Q: What is the target, and where does the binder start?

A: The target is an NlpC/P60 domain-containing protein from unclassified Caudoviricetes, possibly just one domain of it. The binder is a nanobody, numbered sequentially. All structures here are modeled, so every binding effect is a prediction.

Target: MISWHRGYNCASWAVDRLNYLHGLDIKVTNGSEWQASFIPFMRKLFRPVDRPVDGCLVVMKGLDGTMHLGVYEDYMVRHNYKAHGGAGSLIASDLGTIRAEFDKRIRFYVVN

Starting nanobody: EVQLVESGGGLVQAGGSLRLSCVASGIKIKFSFMAWYRQPPGNERDWVATITPKGRDYADSVKGRFTVSRDNAKNTLYLQMNSLEPEDTATYYCWDFFSDIWGQGTLVTVSS

Predicted complex (target, then binder):
């Protein structure tokens, strides 16, 4: 189990996975500002798609405006999820489960 | 339906200041991932600044001179631009990540 901790969060895992799968060198800042630092990479390296494909980035937005990242593989969204007050863990969730949590606040992106 | 309307552009002398506004409708900027971009004459659109519920980030060329902020009650995004240089001359756009909607832009001209 990979734990969410200072220096390794949901963005860290998703970025490491995308870098491995696609041969990229994406870097994000640690801590609370990682979300803002990630947006320019989205415009530069990725394009949106309507349906997920293996290896695509999944961006999920909480009702409180938090950004959460995952990678779609084998019909599942793999993500390093942190429950409130808990340690994070790497889990795999089907799209039905993801849609139940995030509704229409889900976007899929492929590497350009 | 999301709409973004920029204003506040104009002609300013080098060393001067301007504040740009982006009034949003159809989204709540409190929970949005938004950015300012600029397009210098004859050039590509460049990232300037990002604001999310969790933080802000800036392009190296504007750090220390520009500040992105928002007024949630007015649903308005701001860009405070200080110590303006002729190289800051561009059409400035606000952008909402999840809707992928751009404003129509506001022109800033910095004279030497």
């Amino acid at each position: 189990m990979i734990s969410w901790h200072r220096g390794y969060n949901c963005a860290s895992w998703a970025v490491d996975r995308l870098n491995y799968l696609h041969g990229l060198d994406i870097k994000v800042t640690n801590g609370s500002e990682w979300q803002a630092s990630f947006i320019p990479f989205m415009r530069k390296l990725f394009r949106p798609v309507d349906r997920p494909v293996d290896g695509c980035l999944v961006v999920m937005k909480g009702l409180d405006g938090t950004m959460h990242l995952g990678v779609y593989e084998d019909y599942m969204v793999r993500h390093n999820y942190k429950a409130h007050g808990g340690a994070g863990s790497l889990i795999a969730s089907d799209l039905g489960t993801i849609r139940a949590e995030f509704d229409k606040r889900i976007r899929f992106y492929v590497v350009n | 339906e999301v709409q973004l309307v920029e204003s506040g552009g104009g002609l300013v002398q080098a060393g001067g200041s301007l504040r740009l506004s982006c009034v949003a409708s159809g989204i709540k900027i409190k929970f949005s991932f938004m950015a300012w971009y600029r397009q210098p004459p004859g050039n590509e659109r460049d990232w300037v600044a990002t604001i999310t519920p969790k933080g802000r980030d800036y392009a190296d060329s504007v750090k220390g001179r520009f500040t992105v902020s928002r007024d949630n009650a007015k649903n308005t995004l701001y860009l405070q631009m200080n110590s303006l240089e002729p190289e800051d001359t561009a059409t400035y756009y606000c952008w909402d990540f999840f809707s992928d909607i751009w404003g129509q832009g506001t022109l800033v001209t910095v004279s030497s």

Binder F97, in CDR3, lies against target I39, M42, V59, M67 and Y109. CDR1 reaches target K61 and D64, while CDR2 meets the helix bearing Q35 and A36. Binder Y37, W95 and W102 touch target R43, which forms a salt bridge with binder D100. This is the initial working design.

Q: Does K54R+D57T make the association less stable?

A: Yes, far less stable in the prediction. These CDR2 residues normally touch target Q35 and T66, and A36 and S37, respectively. Arginine keeps the positive charge while threonine removes a negative one, but the variant cannot be placed reliably, so its contacts are unknown.

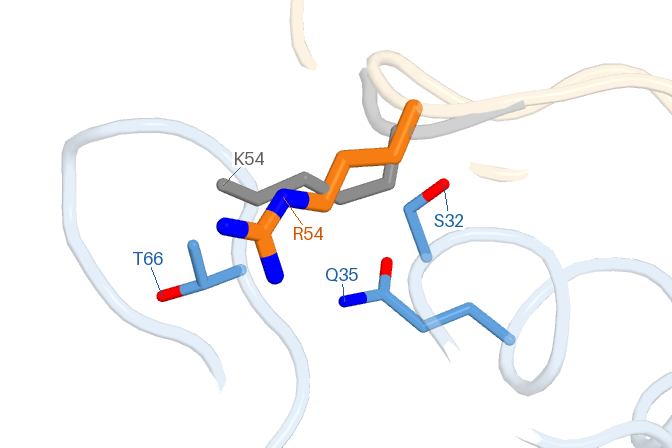
K54R near target S32, Q35 and T66, with the old side chain gray, the new one orange and target residues blue. Throughout, dashed lines are the polar contacts of just the one model drawn; some don't hold up in repeat predictions, and the text doesn't count them.

Q: Is F97I+F98S predicted to be the better binder?

A: No, predicted far worse, with no dependable placement. Both CDR3 rings go, including the one against target V59, K61, R105 and R107. Smaller side chains probably leave this surface poorly covered.

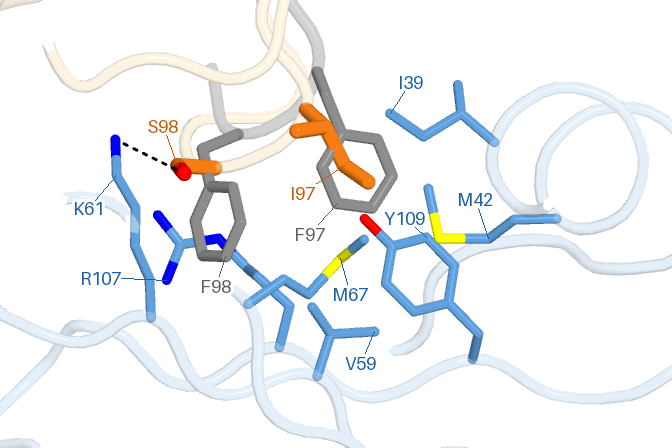
F97I+F98S near target I39, M42, V59 and R107.

Q: Does F33H+T50R leave affinity intact?

A: No, predicted affinity drops sharply, and the binding position is uncertain. Binder F33 touches target K61, G65 and M67, and binder T50 touches A36 and I39. A long, charged arginine may suit that nonpolar helix face badly.

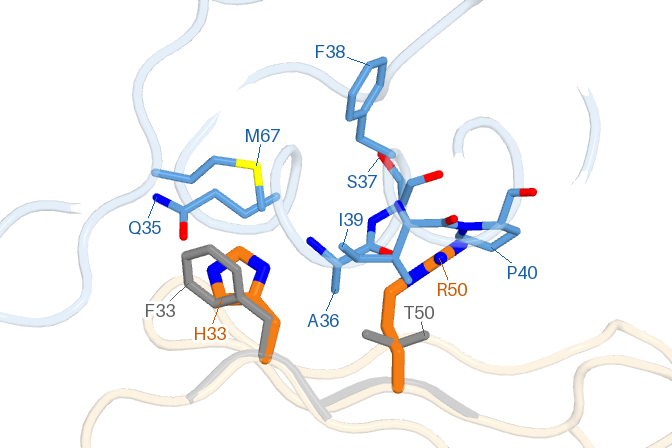
F33H+T50R, overlaid on the working design's pose, near target A36, I39 and M67.

Q: Does F33R+T50Q+R56I destabilize the complex?

A: Yes, greatly, in a model with no clear docking position. Binder R56 only grazes target E33 and A36. The other edits put long polar groups near target M67 and I39, where burying them could be costly.

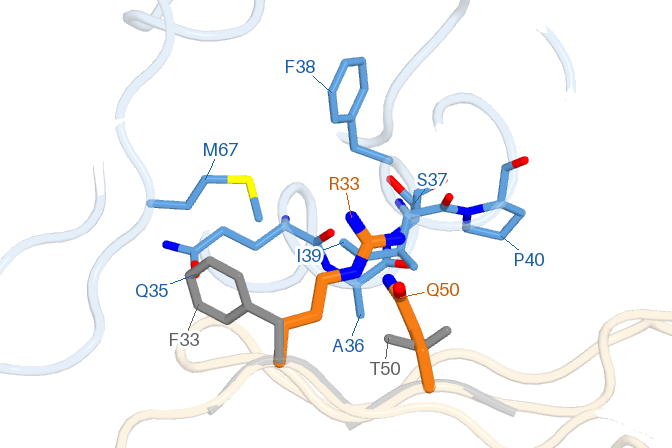
F33R+T50Q, overlaid on the working design's pose, near target A36, I39 and M67.

Q: Is T52W+R56N+F98D expected to bind better?

A: No, it is expected to bind far worse, and its placement is unresolved. Tryptophan may crowd target Q35 and A36, which binder T52 touches. Aspartate might complement target K61 and R107, but sacrifices the ring lying against them.

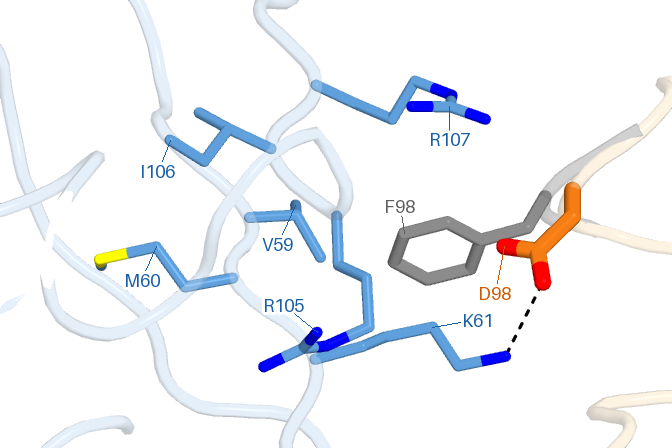
F98D near target V59, K61, R105 and R107.

Q: Does P53R+R56K+F97W preserve affinity?

A: No, computed affinity falls steeply, without a trustworthy pose. Binder P53 loses its rigid ring beside target G65, and tryptophan may be too bulky for the hydrophobic patch under binder F97.

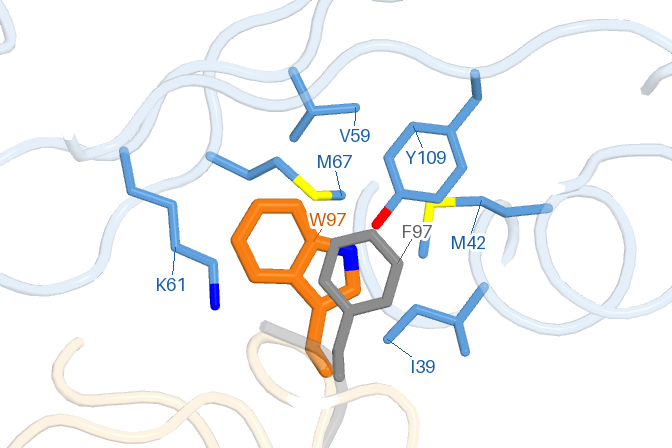
F97W near target I39, M42, V59 and M67.

Q: Does K30R+F31L+S32R weaken the association?

A: Yes, the predicted weakening is large, and no clear arrangement emerges. In CDR1, K30 has no steady contact, F31 touches target D64 and hydrogen-bonds through its backbone to K61, and binder S32 skims that lysine. Arginine at 32 could be repelled by it.

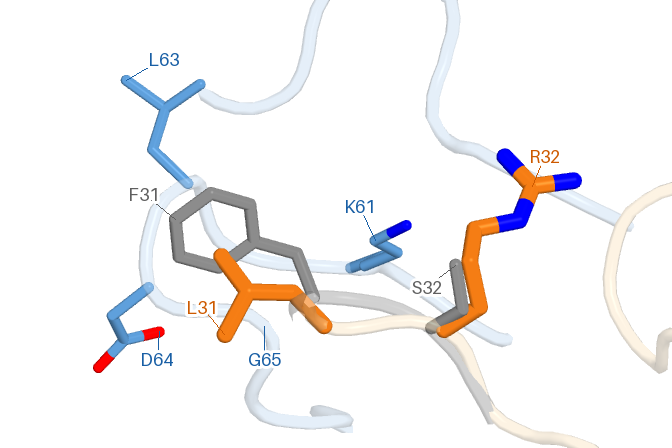
F31L+S32R near target K61, L63 and D64.

Q: Is F33Y+P53G+D100E the better binder?

A: No, predicted worse, with an uncertain pose. The edits add a hydroxyl near target M67, loosen CDR2 and lengthen the acid that pairs with target R43. Any of them could contribute.

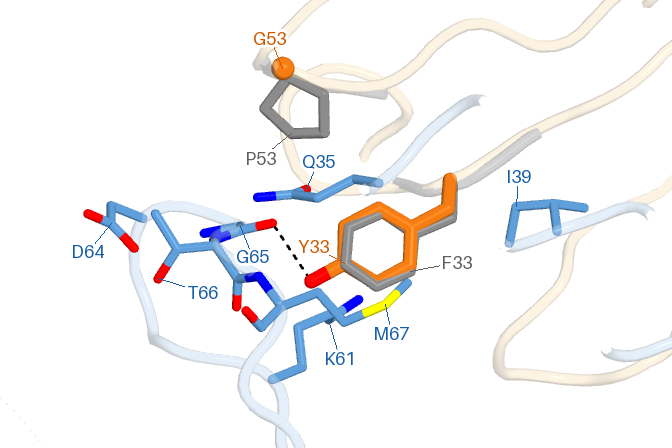
F33Y+P53G near target K61, G65 and M67.

Q: Does affinity survive R56Y+D57Y?

A: No, predicted affinity drops heavily. Adjacent tyrosines may crowd the target helix around A36 and S37, though the placement is too doubtful to confirm that.

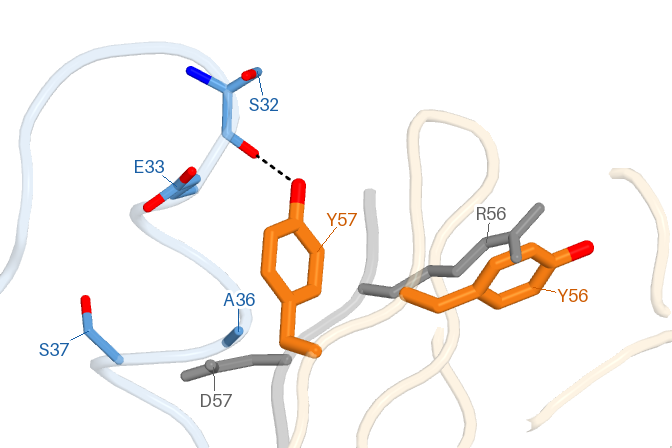
R56Y+D57Y near target E33, A36 and S37.

Q: Does F31H+F97L+D100Q make the complex less stable?

A: Yes, it is modeled as less stable, with no settled position. Histidine changes the ring beside target D64, leucine offers the hydrophobic patch less surface, and neutral glutamine cannot form the salt bridge to target R43.

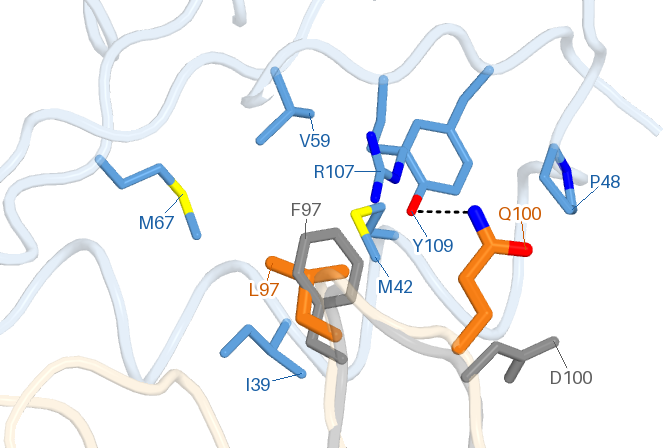
F97L+D100Q near target I39, M42 and Y109.

Q: Is M34L+K54T+F98W predicted to bind better?

A: Yes, predicted better, and it becomes the working design. Binder T54 trades lysine's contacts with target Q35 and T66 for hydrogen bonds with target S32. Binder W98 stays against target K61, R105 and R107, despite losing the V59 contact and the backbone bond to R107. Position 34 has no steady contact before or after. The new bonds and broader ring plausibly help, but neither is tested alone.

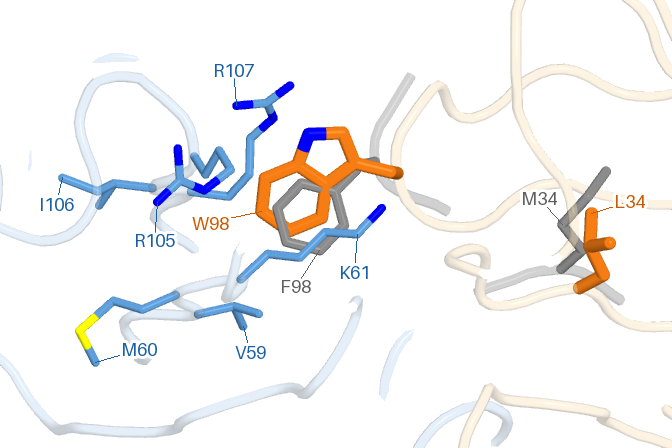
F98W+M34L, with target V59, K61, R105 and R107.

Q: Does F31L+R56Q+D100Y leave affinity intact?

A: No, predicted affinity drops. Binder L31 keeps phenylalanine's contacts, and Q56 only brushes target A36. Binder Y100 touches target P48 and Y109 and bonds to the backbone of M42 and F46, but the R43 salt bridge disappears. Binder W98 gains target I106, while T54 loses its close fit against target S32. The losses apparently outweigh the gains.

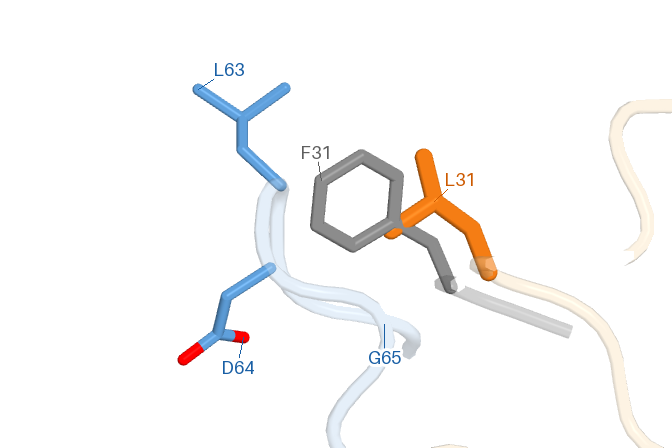
F31L near target L63, D64 and G65.

Q: Does F33L+P53R+F97L destabilize the association?

A: Yes, severely in the prediction, leaving the pose unclear. Binder F33 and F97 both touch target I39 and M67 in the working design. Shrinking both, while replacing the proline beside target G65, may remove too much support.

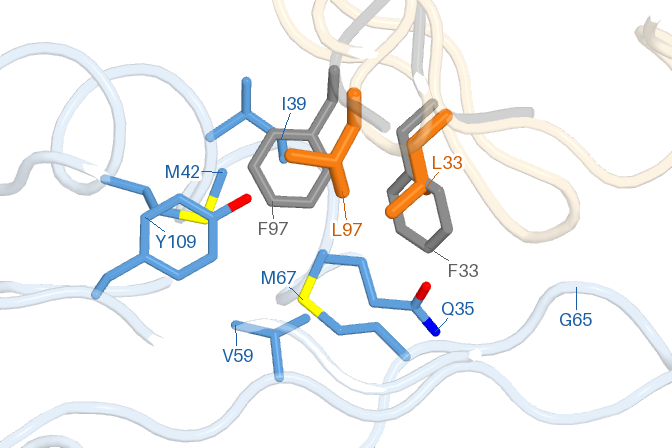
F97L+F33L near target I39, V59 and M67.

Q: Is F33I+R56T expected to be the better binder?

A: Yes, predicted better, so both edits join the working design. Binder I33 keeps target I39 and M67 while releasing Q35 and G65. Position 56 remains marginal, and binder F31 loses its backbone bond to target K61. Isoleucine may fit the nonpolar surface more neatly, but the contacts alone do not explain the gain.

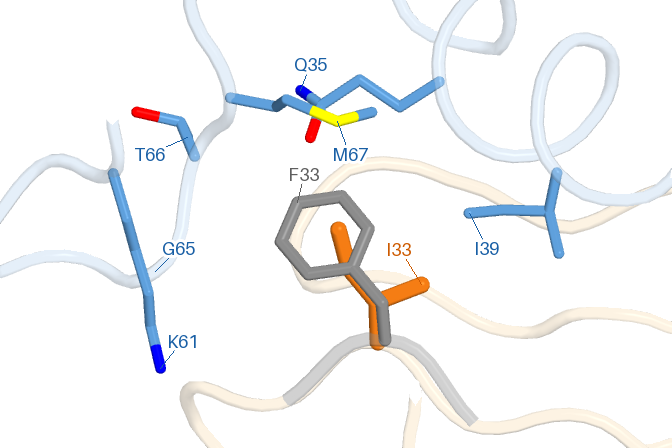
F33I near target Q35, I39, G65 and M67.

Q: Does K28D+K30R+S99N keep affinity unchanged?

A: No, predicted affinity actually increases, and the working design takes these edits too. None of these CDR1 and CDR3 positions steadily touches the target before or after. Altered charge or loop shape is only a possible explanation.

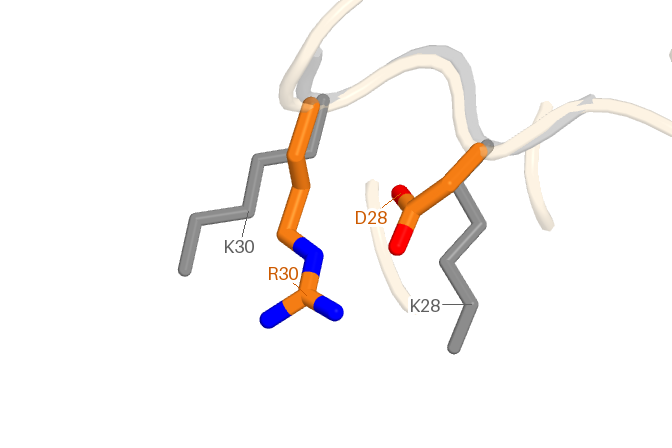
K28D+K30R, with no target residue close enough to draw.

Q: Does F31Y+P53V+W95F make the association less stable?

A: Yes, predicted far less stable. Binder Y31 restores the backbone bond to target K61, V53 adds target T66, and W98 regains target V59. However, binder F95 no longer reaches target I39, and F97 loses target V59 and M67. That thinner hydrophobic center probably matters more than the additions.

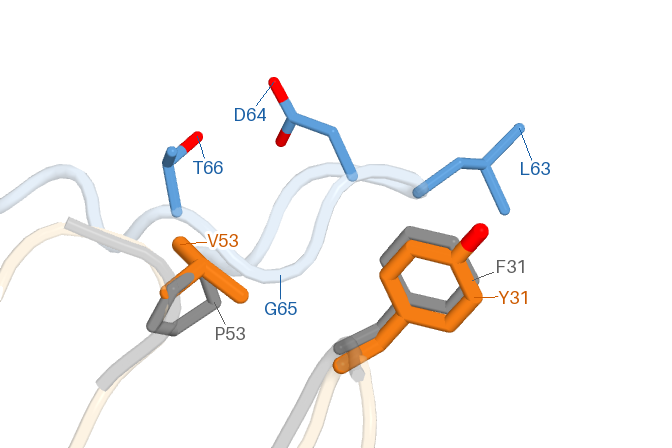
F31Y+P53V near target D64, G65 and T66.

Q: Which design comes out best?

A: The one carrying K28D+K30R+F33I+M34L+K54T+R56T+F98W+S99N. It is predicted to bind far better than the start, with moderate confidence in its interface.

Final nanobody: EVQLVESGGGLVQAGGSLRLSCVASGIDIRFSILAWYRQPPGNERDWVATITPTGTDYADSVKGRFTVSRDNAKNTLYLQMNSLEPEDTATYYCWDFWNDIWGQGTLVTVSS

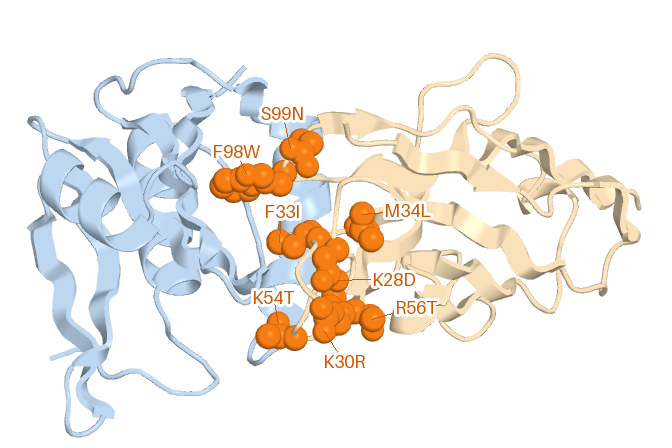
The final complex, with the target pale blue, the binder pale orange and changed side chains as orange spheres.

Q: What does this target want from a binder?

A: The predictions favor a hydrophobic center: binder F97 over target I39, M42, V59, M67 and Y109, supported by I33 and W95. They favor a broad aromatic at binder 98 against target K61, R105 and R107, and binder D100 paired with target R43, which Y37 and W102 also touch. In CDR2, they favor compact side chains: T50 and T52 against the helix, P53 beside target G65, and T54 hydrogen-bonding to target S32 and Q35.

They disfavor replacing binder F97 or P53, shrinking W95 or the ring at 98, polar groups at 33, bulk at 50, 52 or 57, and giving up the salt bridge. Every design combines edits, so these single-position preferences remain inferences.